# Nanobody replacements at the phosphoribosyl-ATP pyrophosphatase interface

The target is phosphoribosyl-ATP pyrophosphatase.

Target sequence: MSDVLQSLYGTVTRRKSENREGSYTCYLFEQGLDKILKKCGEECSEVIIAAKNGNNHETVMEISDLLYHLTVLMVQEGITPEAVEAELEKRSHKTGNLKKFHKADRNT

Starting nanobody, numbered sequentially along the chain: QLQLVESGGGLVQAGGSMRLSCAASGTIKNAYLGWHRQAPGKQRELVAKIVDDDPDYDDSVKGRFTISRDNTKNTVYLQMNSLKVEDTAVYYCAAVFEYYEEKTYWGQGTQVTVSS

Structure prediction before any mutation:
């Protein structure tokens, strides 16, 4: 699982610096953050629809599409898989407060 | 493995119209899609592409050709209007599906011949 996501992160990172002929990933980076965010929202909506329809195969495909676009977002913003994994690991090992949401402070 | 199959080519008189189709064996939803052509003795050139909902065209066909897609049929189209003899070529469908590989898949091509 994490090896596949790490490999995906590496591939997307490489695409950010490449010339874009024939690349959907390069297209996303050329369009910029707002397009990437819009695609993340769209894929999340597709996950919801597939799940509400009870279509597990489609739900897996839409979750995979969402994870891909989130990976593009992470590369765009310089967020590493290690940073996300560290936060999740911290929550899984701490007593209490797993329900608290830590958001980025806008002024910090 | 993804497969692409073009259809709709043939002989047409100058000024006429023709619609090419490219059926894909898998989903084209988030694919990078394009049509290329290769005239005799020339290099293959991009004619039209569509990524998401954003079509783009070579200047030589702008206003005459329209690329479109039908995700429910996994099919991409090229509507060619006001055809000219210089549009004579083999037309190839191209697609990139696998995000992290970004491998280009090609059809076998369909001949378009524009007679004067």
């Amino acid at each position: 699982m994490s090896d596949v996501l790490q490999s995906l992160y590496g591939t997307v990172t490489r695409r950010k610096s490449e010339n874009r002929e024939g690349s959907y990933t390069c297209y996303l980076f050329e369009q910029g953050l707002d397009k990437i965010l819009k695609k993340c929202g769209e894929e999340c909506s597709e996950v919801i629809i597939a799940a509400k329809n009870g279509n597990n195969h489609e739900t897996v495909m839409e979750i995979s599409d969402l994870l891909y676009h989130l990976t593009v977002l992470m590369v765009q913003e310089g967020i590493t898989p290690e940073a996300v994994e560290a936060e999740l690991e911290k929550r899984s090992h701490k007593t209490g407060n797993l329900k608290k949401f830590h958001k980025a402070d806008r002024n910090t | 493995q993804l497969q692409l199959v073009e259809s709709g080519g043939g002989l047409v008189q100058a000024g006429g119209s023709m619609r090419l189709s490219c059926a894909a064996s898998g989903t084209i939803k988030n694919a990078y899609l394009g049509w290329h052509r290769q005239a005799p003795g020339k290099q293959r050139e991009l004619v039209a592409k569509i990524v998401d909902d954003d079509p783009d065209y070579d200047d030589s066909v702008k206003g005459r050709f329209t690329i479109s897609r039908d995700n429910t049929k996994n099919t991409v189209y090229l509507q060619m209007n006001s055809l000219k003899v210089e549009d004579t070529a083999v037309y190839y469908c191209a697609a990139v599906f696998e995000y992290y590989e970004e491998k280009t898949y090609w059809g076998q091509g369909t001949q378009v011949t524009v007679s004067s």

All structures and binding effects described here come from computational prediction, and none from laboratory measurement.

## CDR2 and CDR3 around target Gly22 to Tyr27

The first variant changes binder Val51 to Trp, Val96 to Gln and Glu102 to Gln, and is far inferior to the start by the score. Originally, Val51 rests against target Tyr24 and Tyr27, Val96 grazes target Gly22, and Glu102 forms a salt bridge with target Arg15. The variant cannot be placed reliably on the target, so no contacts explain the result. The start remains the current lead.

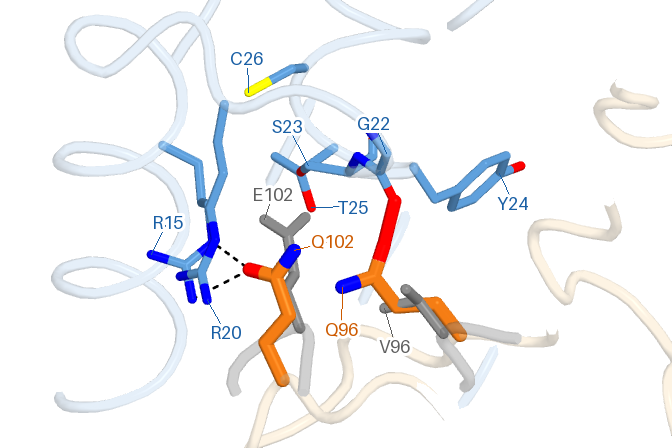
Binder Glu102 to Gln and Val96 to Gln near target Arg15 and Gly22, with old side chains gray, new ones orange and target residues blue. These views use one predicted model apiece and draw its polar contacts as dashes; the text goes by what most predictions agree on, which may be fewer bonds.

Changing Ala31 to Ser, Glu98 to Asp and Tyr99 to Met is predicted to improve binding. Glu98 has no stable partner, whereas Asp98 pairs with target Arg15 and hydrogen-bonds to target Ser23 and Thr25, while binder Glu102 gives up its bridge to that arginine. Met99 still contacts target Tyr68 but lacks the tyrosine's hydrogen bond to target Asp65, and Ser31 brushes target Tyr24. The shorter acid plausibly fits this polar site better, although its contribution is not isolated. All three replacements carry forward into the current lead.

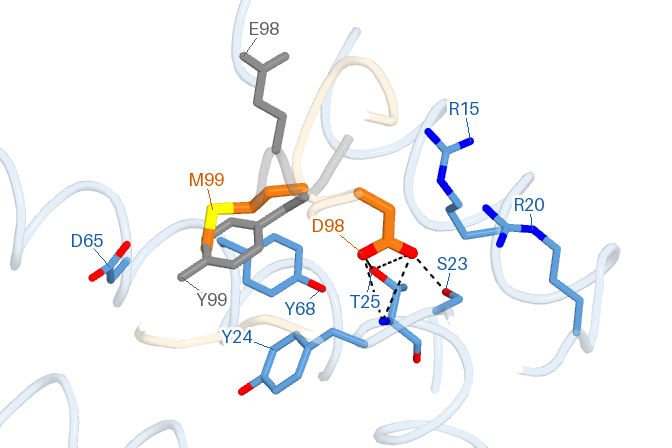
Binder Tyr99 to Met and Glu98 to Asp, with target Arg15, Ser23, Thr25 and Tyr68.

## CDR1 and CDR3 around target Arg15, Tyr24 and Asp65

A variant with Ser31 to Tyr and Asp98 to Asn is inferior to the current lead by the score. Neither new residue holds a lasting contact, and binder Asn30 loses its hold on target Tyr24. Asparagine is close to aspartate in size, so the missing charge may explain why position 98 disengages.

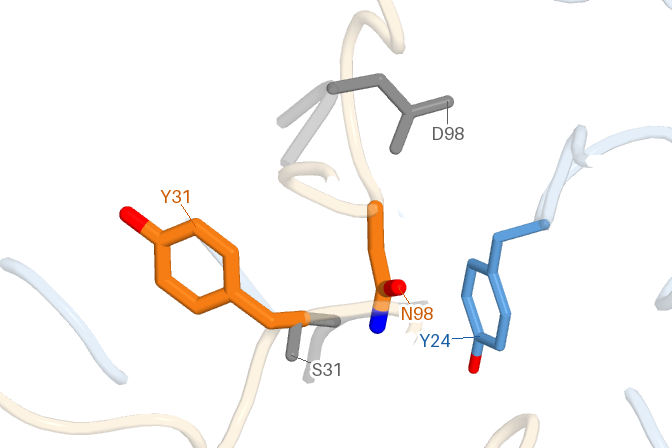
Binder Asp98 to Asn and Ser31 to Tyr near target Tyr24, with the old binder superimposed on the new pose.

Together, Asn30 to Lys and Met99 to Trp are predicted to impair binding. Lys30 leaves target Tyr24 and bridges to target Glu43, Glu62 and Asp65, while Trp99 adds contact with target Leu8. However, binder Lys29 loses its bridges to target Glu43 and Asp65, suggesting that the neighbouring lysines compete for one acidic patch.

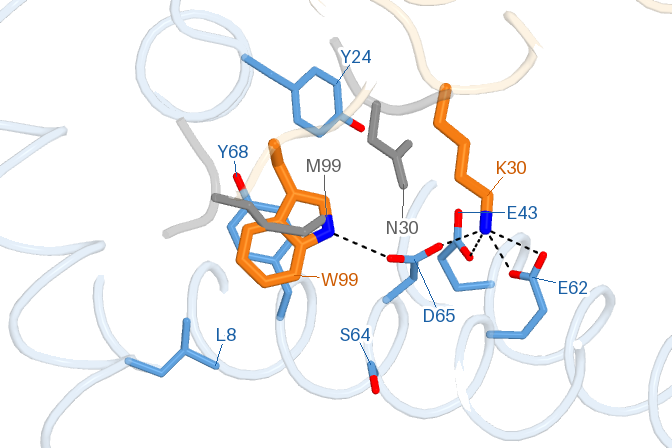
Binder Met99 to Trp and Asn30 to Lys, with target Leu8, Glu43, Glu62, Asp65 and Tyr68.

With Asn30 to Ser and Glu101 to Ile, the design is far inferior by the score. The shorter serine lacks the asparagine's hydrogen bonds to target Tyr24 and Glu43, and binder Lys29 separates from target Asp65. Ile101 gains a backbone hydrogen bond to target Arg15, which apparently does not compensate.

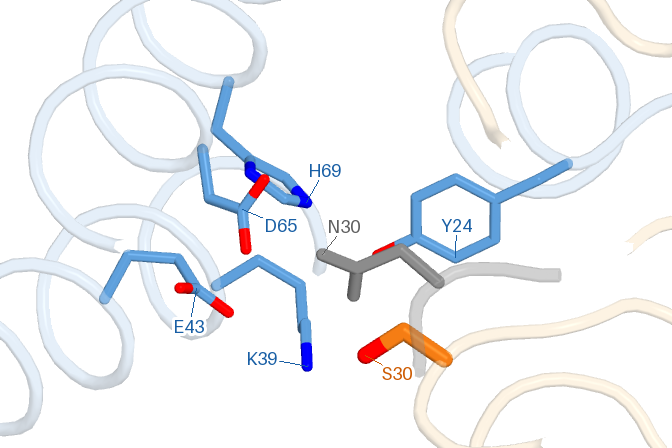
Binder Asn30 to Ser among target Tyr24, Lys39, Glu43 and Asp65.

Changing Tyr32 to Gln and Asp98 to His is predicted to impair binding severely. Gln32 stays against target Gly22 but loses target Glu21, as does binder Lys49. His98 retains a backbone hydrogen bond to target Arg15 but, lacking a carboxylate, reproduces neither the salt bridge nor the hydrogen bonds to target Ser23 and Thr25.

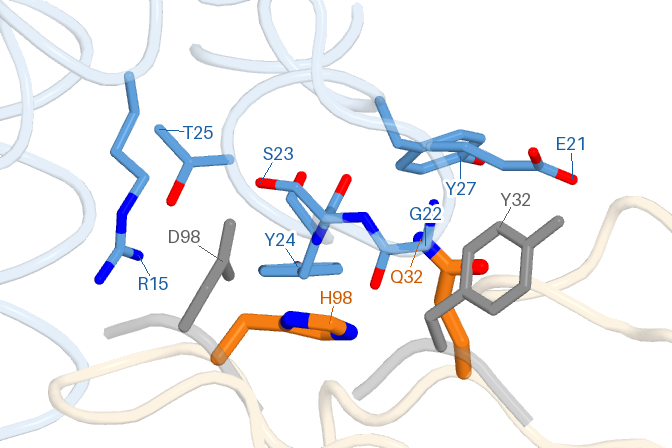
Binder Asp98 to His and Tyr32 to Gln, with target Arg15 and Glu21 through Thr25.

The combination of Asn30 to Ile, Val51 to Ala and Tyr100 to Thr is inferior by the score. Ile30 trades hydrogen bonds for broader packing against target Tyr24, Asp65, Tyr68 and His69. Meanwhile, Ala51 no longer reaches target Tyr24, and Thr100 loses target Leu8 and Arg15. These losses seem to outweigh the added packing.

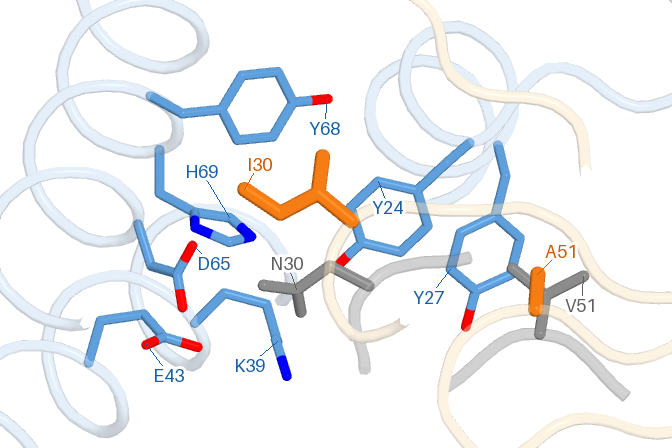
Binder Asn30 to Ile and Val51 to Ala near target Tyr24, Tyr27, Tyr68 and His69.

A variant carrying Val51 to Met, Asp98 to Tyr and Met99 to Leu is predicted to impair binding. The nanobody shifts, and Tyr98 leaves the site at target Arg15 for target Tyr24, Asp65 and Tyr68, perhaps because the ring cannot fit where aspartate sits. Met51 adds contact with target Gly22, but Leu99 loses target Tyr68 and binder Tyr100 loses target Leu8 and Arg15.

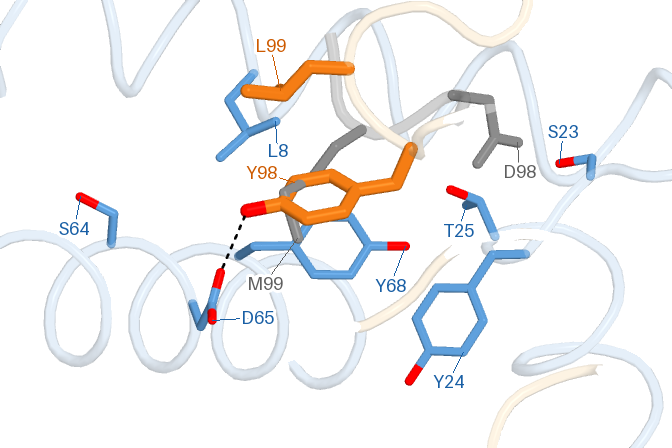
Binder Asp98 to Tyr and Met99 to Leu, with target Leu8, Tyr24, Asp65 and Tyr68.

Pairing Lys29 to Arg with Tyr32 to Asp gives a design far inferior by the score. Arg29 keeps the lysine's acidic partners and adds target Glu46, but approaches the positive target Lys39. Asp32 exchanges target Glu21 and Gly22 for Tyr24, and binder Tyr100 loses target Leu8. Repulsion and lost packing may both contribute.

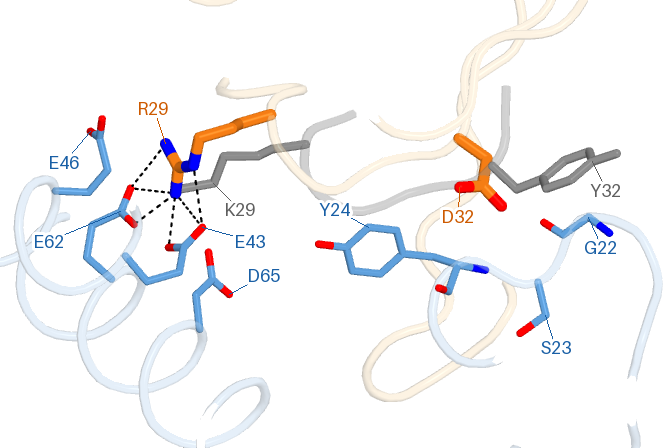
Binder Lys29 to Arg and Tyr32 to Asp, with target Tyr24, Glu43, Glu46, Glu62 and Asp65.

## CDR2 around target Tyr27 and Lys35

The replacements Ser31 to Trp, Asp52 to Val and Val96 to Leu are predicted to impair binding greatly. Val52 preserves packing against target Tyr27 but cannot form the aspartate's salt bridges to target Lys35 and Lys39, a likely cost. Leu96 settles against target Gly22, while Trp31 finds no consistent partner.

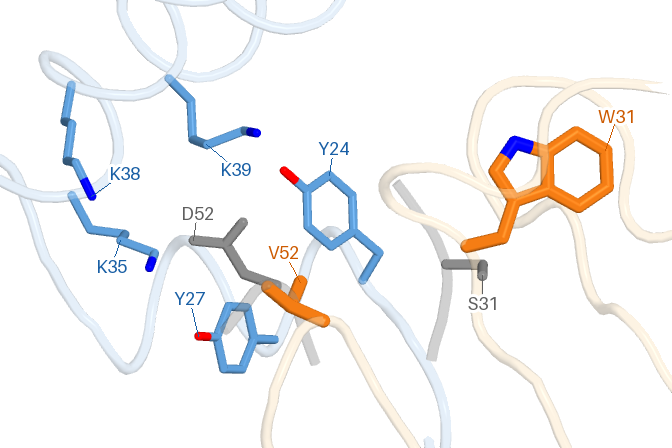
Binder Asp52 to Val and Ser31 to Trp near target Tyr24, Tyr27, Lys35 and Lys39.

Changing Ser31 to Arg, Asp52 to Glu and Asp54 to Arg leaves predicted binding about unchanged. Glu52 keeps the bridge to target Lys35, though not to Lys39, which suggests that either acid can serve here. Arg54 remains on target Tyr27 and hydrogen-bonds to target Gln31, but brings positive charge near target Lys35. Arg31 only skims target Tyr24. These replacements are not carried forward.

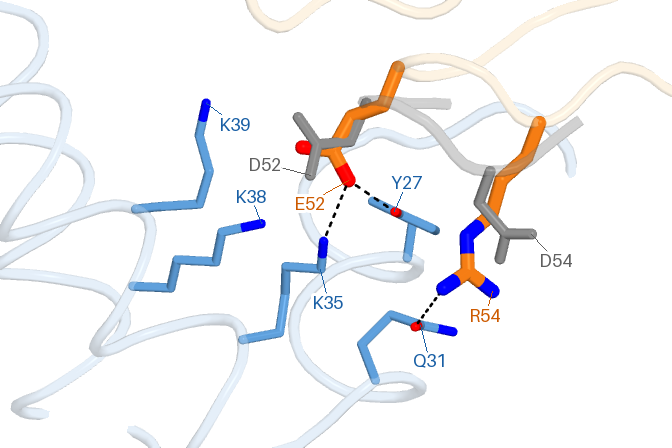
Binder Asp52 to Glu and Asp54 to Arg, with target Tyr27, Gln31 and Lys35.

The variant with Asp52 to Arg and Asp54 to Val is far inferior by the score. Both original aspartates lie against target Tyr27, but the new complex is too uncertain to interpret. Repulsion between binder Arg52 and target Lys35 and Lys39 is therefore only a possibility.

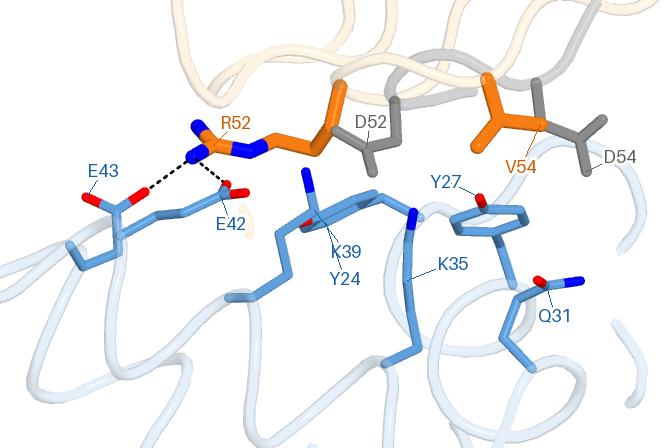
Binder Asp52 to Arg and Asp54 to Val, with target Tyr27, Lys35 and Lys39.

Combining Asp52 to Trp, Asp98 to Gln and Glu101 to Gln is predicted to impair binding sharply. Trp52 spreads over target Tyr24, Tyr27, Leu28, Lys35 and Lys39, and binder Asp54 takes over the bridge to target Lys35. Gln98 loses the aspartate's polar network, while position 101 remains marginal. The added bulk appears not to make up for the acids removed.

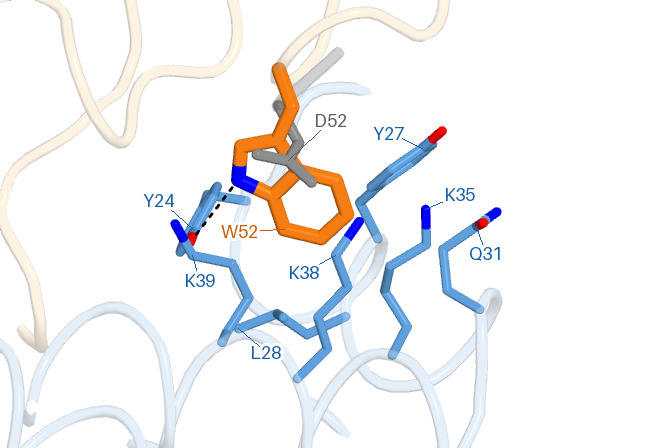
Binder Asp52 to Trp among target Tyr24, Tyr27, Leu28, Lys35 and Lys39.

## The CDR loops across the target helices and Arg20 to Ser23 loop

With Lys29 to Asn, Asn30 to Pro and Glu102 to Asp, the nanobody is far inferior by the score. Positions 29 and 30 detach from the target's acidic patch and Tyr24, and the binder repositions. Asp102 pairs with target Arg15 instead of Arg20, but binder Asp98 loses that same partner, so the new bridge probably adds little.

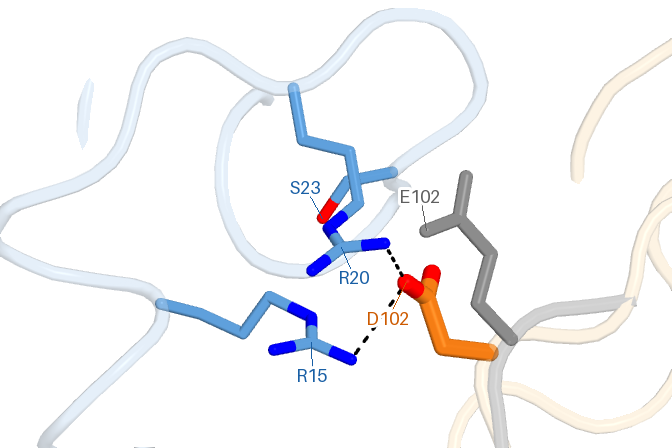
Binder Glu102 to Asp beside target Arg15, Arg20 and Ser23.

Changing Asp54 to Gly, Asp98 to Glu and Tyr100 to Phe is predicted to impair binding strongly. Gly54 loses target Tyr27, and Phe100 lies against target Val4, Ser7 and Leu8 without the backbone hydrogen bond to target Arg15. Glu98 is unengaged, as in the starting design, implying that length matters here as well as charge.

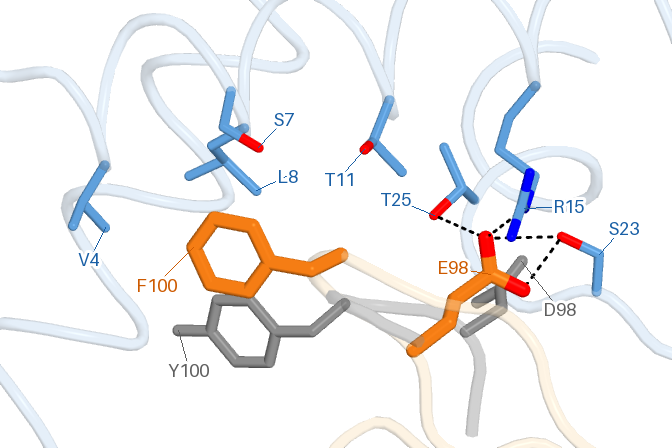
Binder Asp98 to Glu and Tyr100 to Phe, with target Val4, Leu8, Arg15 and Thr25.

A design with Asn30 to Glu, Asp52 to Pro and Asp54 to Pro is far inferior by the score. No dependable complex emerges, so the cause is unresolved. Glu30 might repel target Glu43, to which the asparagine hydrogen-bonds, and the prolines might distort CDR2 where it meets target Tyr27.

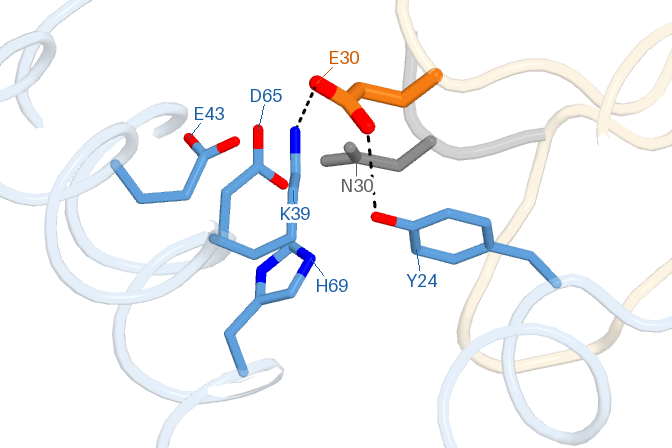
Binder Asn30 to Glu, with target Tyr24, Glu43 and Asp65.

The variant with Tyr32 to Val and Val96 to Thr is superior by the score and becomes the current lead. Tyr32 contacts target Glu21 and Gly22, whereas Val32 nestles against target Gly22, Ser23 and Tyr24. Thr96, like the valine before it, only grazes target Gly22, and binder Asp52 loses its bridge to target Lys39. A closer fit at position 32 is a plausible explanation, but neither replacement is tested alone.

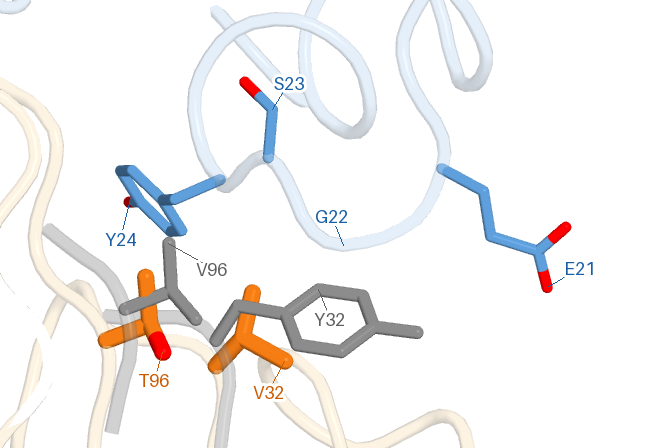
Binder Tyr32 to Val and Val96 to Thr beside target Glu21, Gly22, Ser23 and Tyr24.

## The whole interface

The best design overall carries Ala31 to Ser, Tyr32 to Val, Val96 to Thr, Glu98 to Asp and Tyr99 to Met. It is far superior to the start by the score, and its interface is predicted with moderate confidence.

Final sequence: QLQLVESGGGLVQAGGSMRLSCAASGTIKNSVLGWHRQAPGKQRELVAKIVDDDPDYDDSVKGRFTISRDNTKNTVYLQMNSLKVEDTAVYYCAATFDMYEEKTYWGQGTQVTVSS

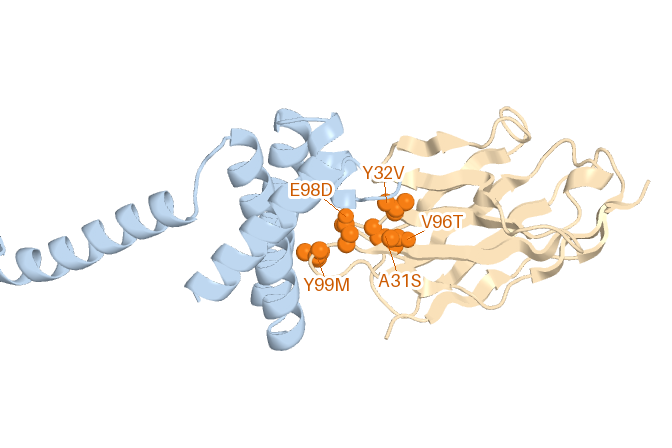
The final complex, with the target pale blue, the binder pale orange and side chains that differ from the start as orange spheres.

The predictions favor a binder that complements the target's separate charged sites: Lys29 against target Glu43, Glu62 and Asp65, an acid at position 52 beside target Lys35, and the short Asp98 at target Arg15, Ser23 and Thr25. Between these sites, they favor hydrogen-bonding Asn30 at target Tyr24 and Glu43, and compact Val32 along target Gly22 to Tyr24. Nonpolar packing comes from Val51 on target Tyr24 and Tyr27, Met99 on target Tyr68, and Tyr100 on target Leu8.

Because every variant combines replacements, these preferences are inferences. In the binder, the predictions disfavor removing the acid at 52, lengthening or neutralizing Asp98, placing a second lysine at 30, and giving up polar contacts merely to gain packing.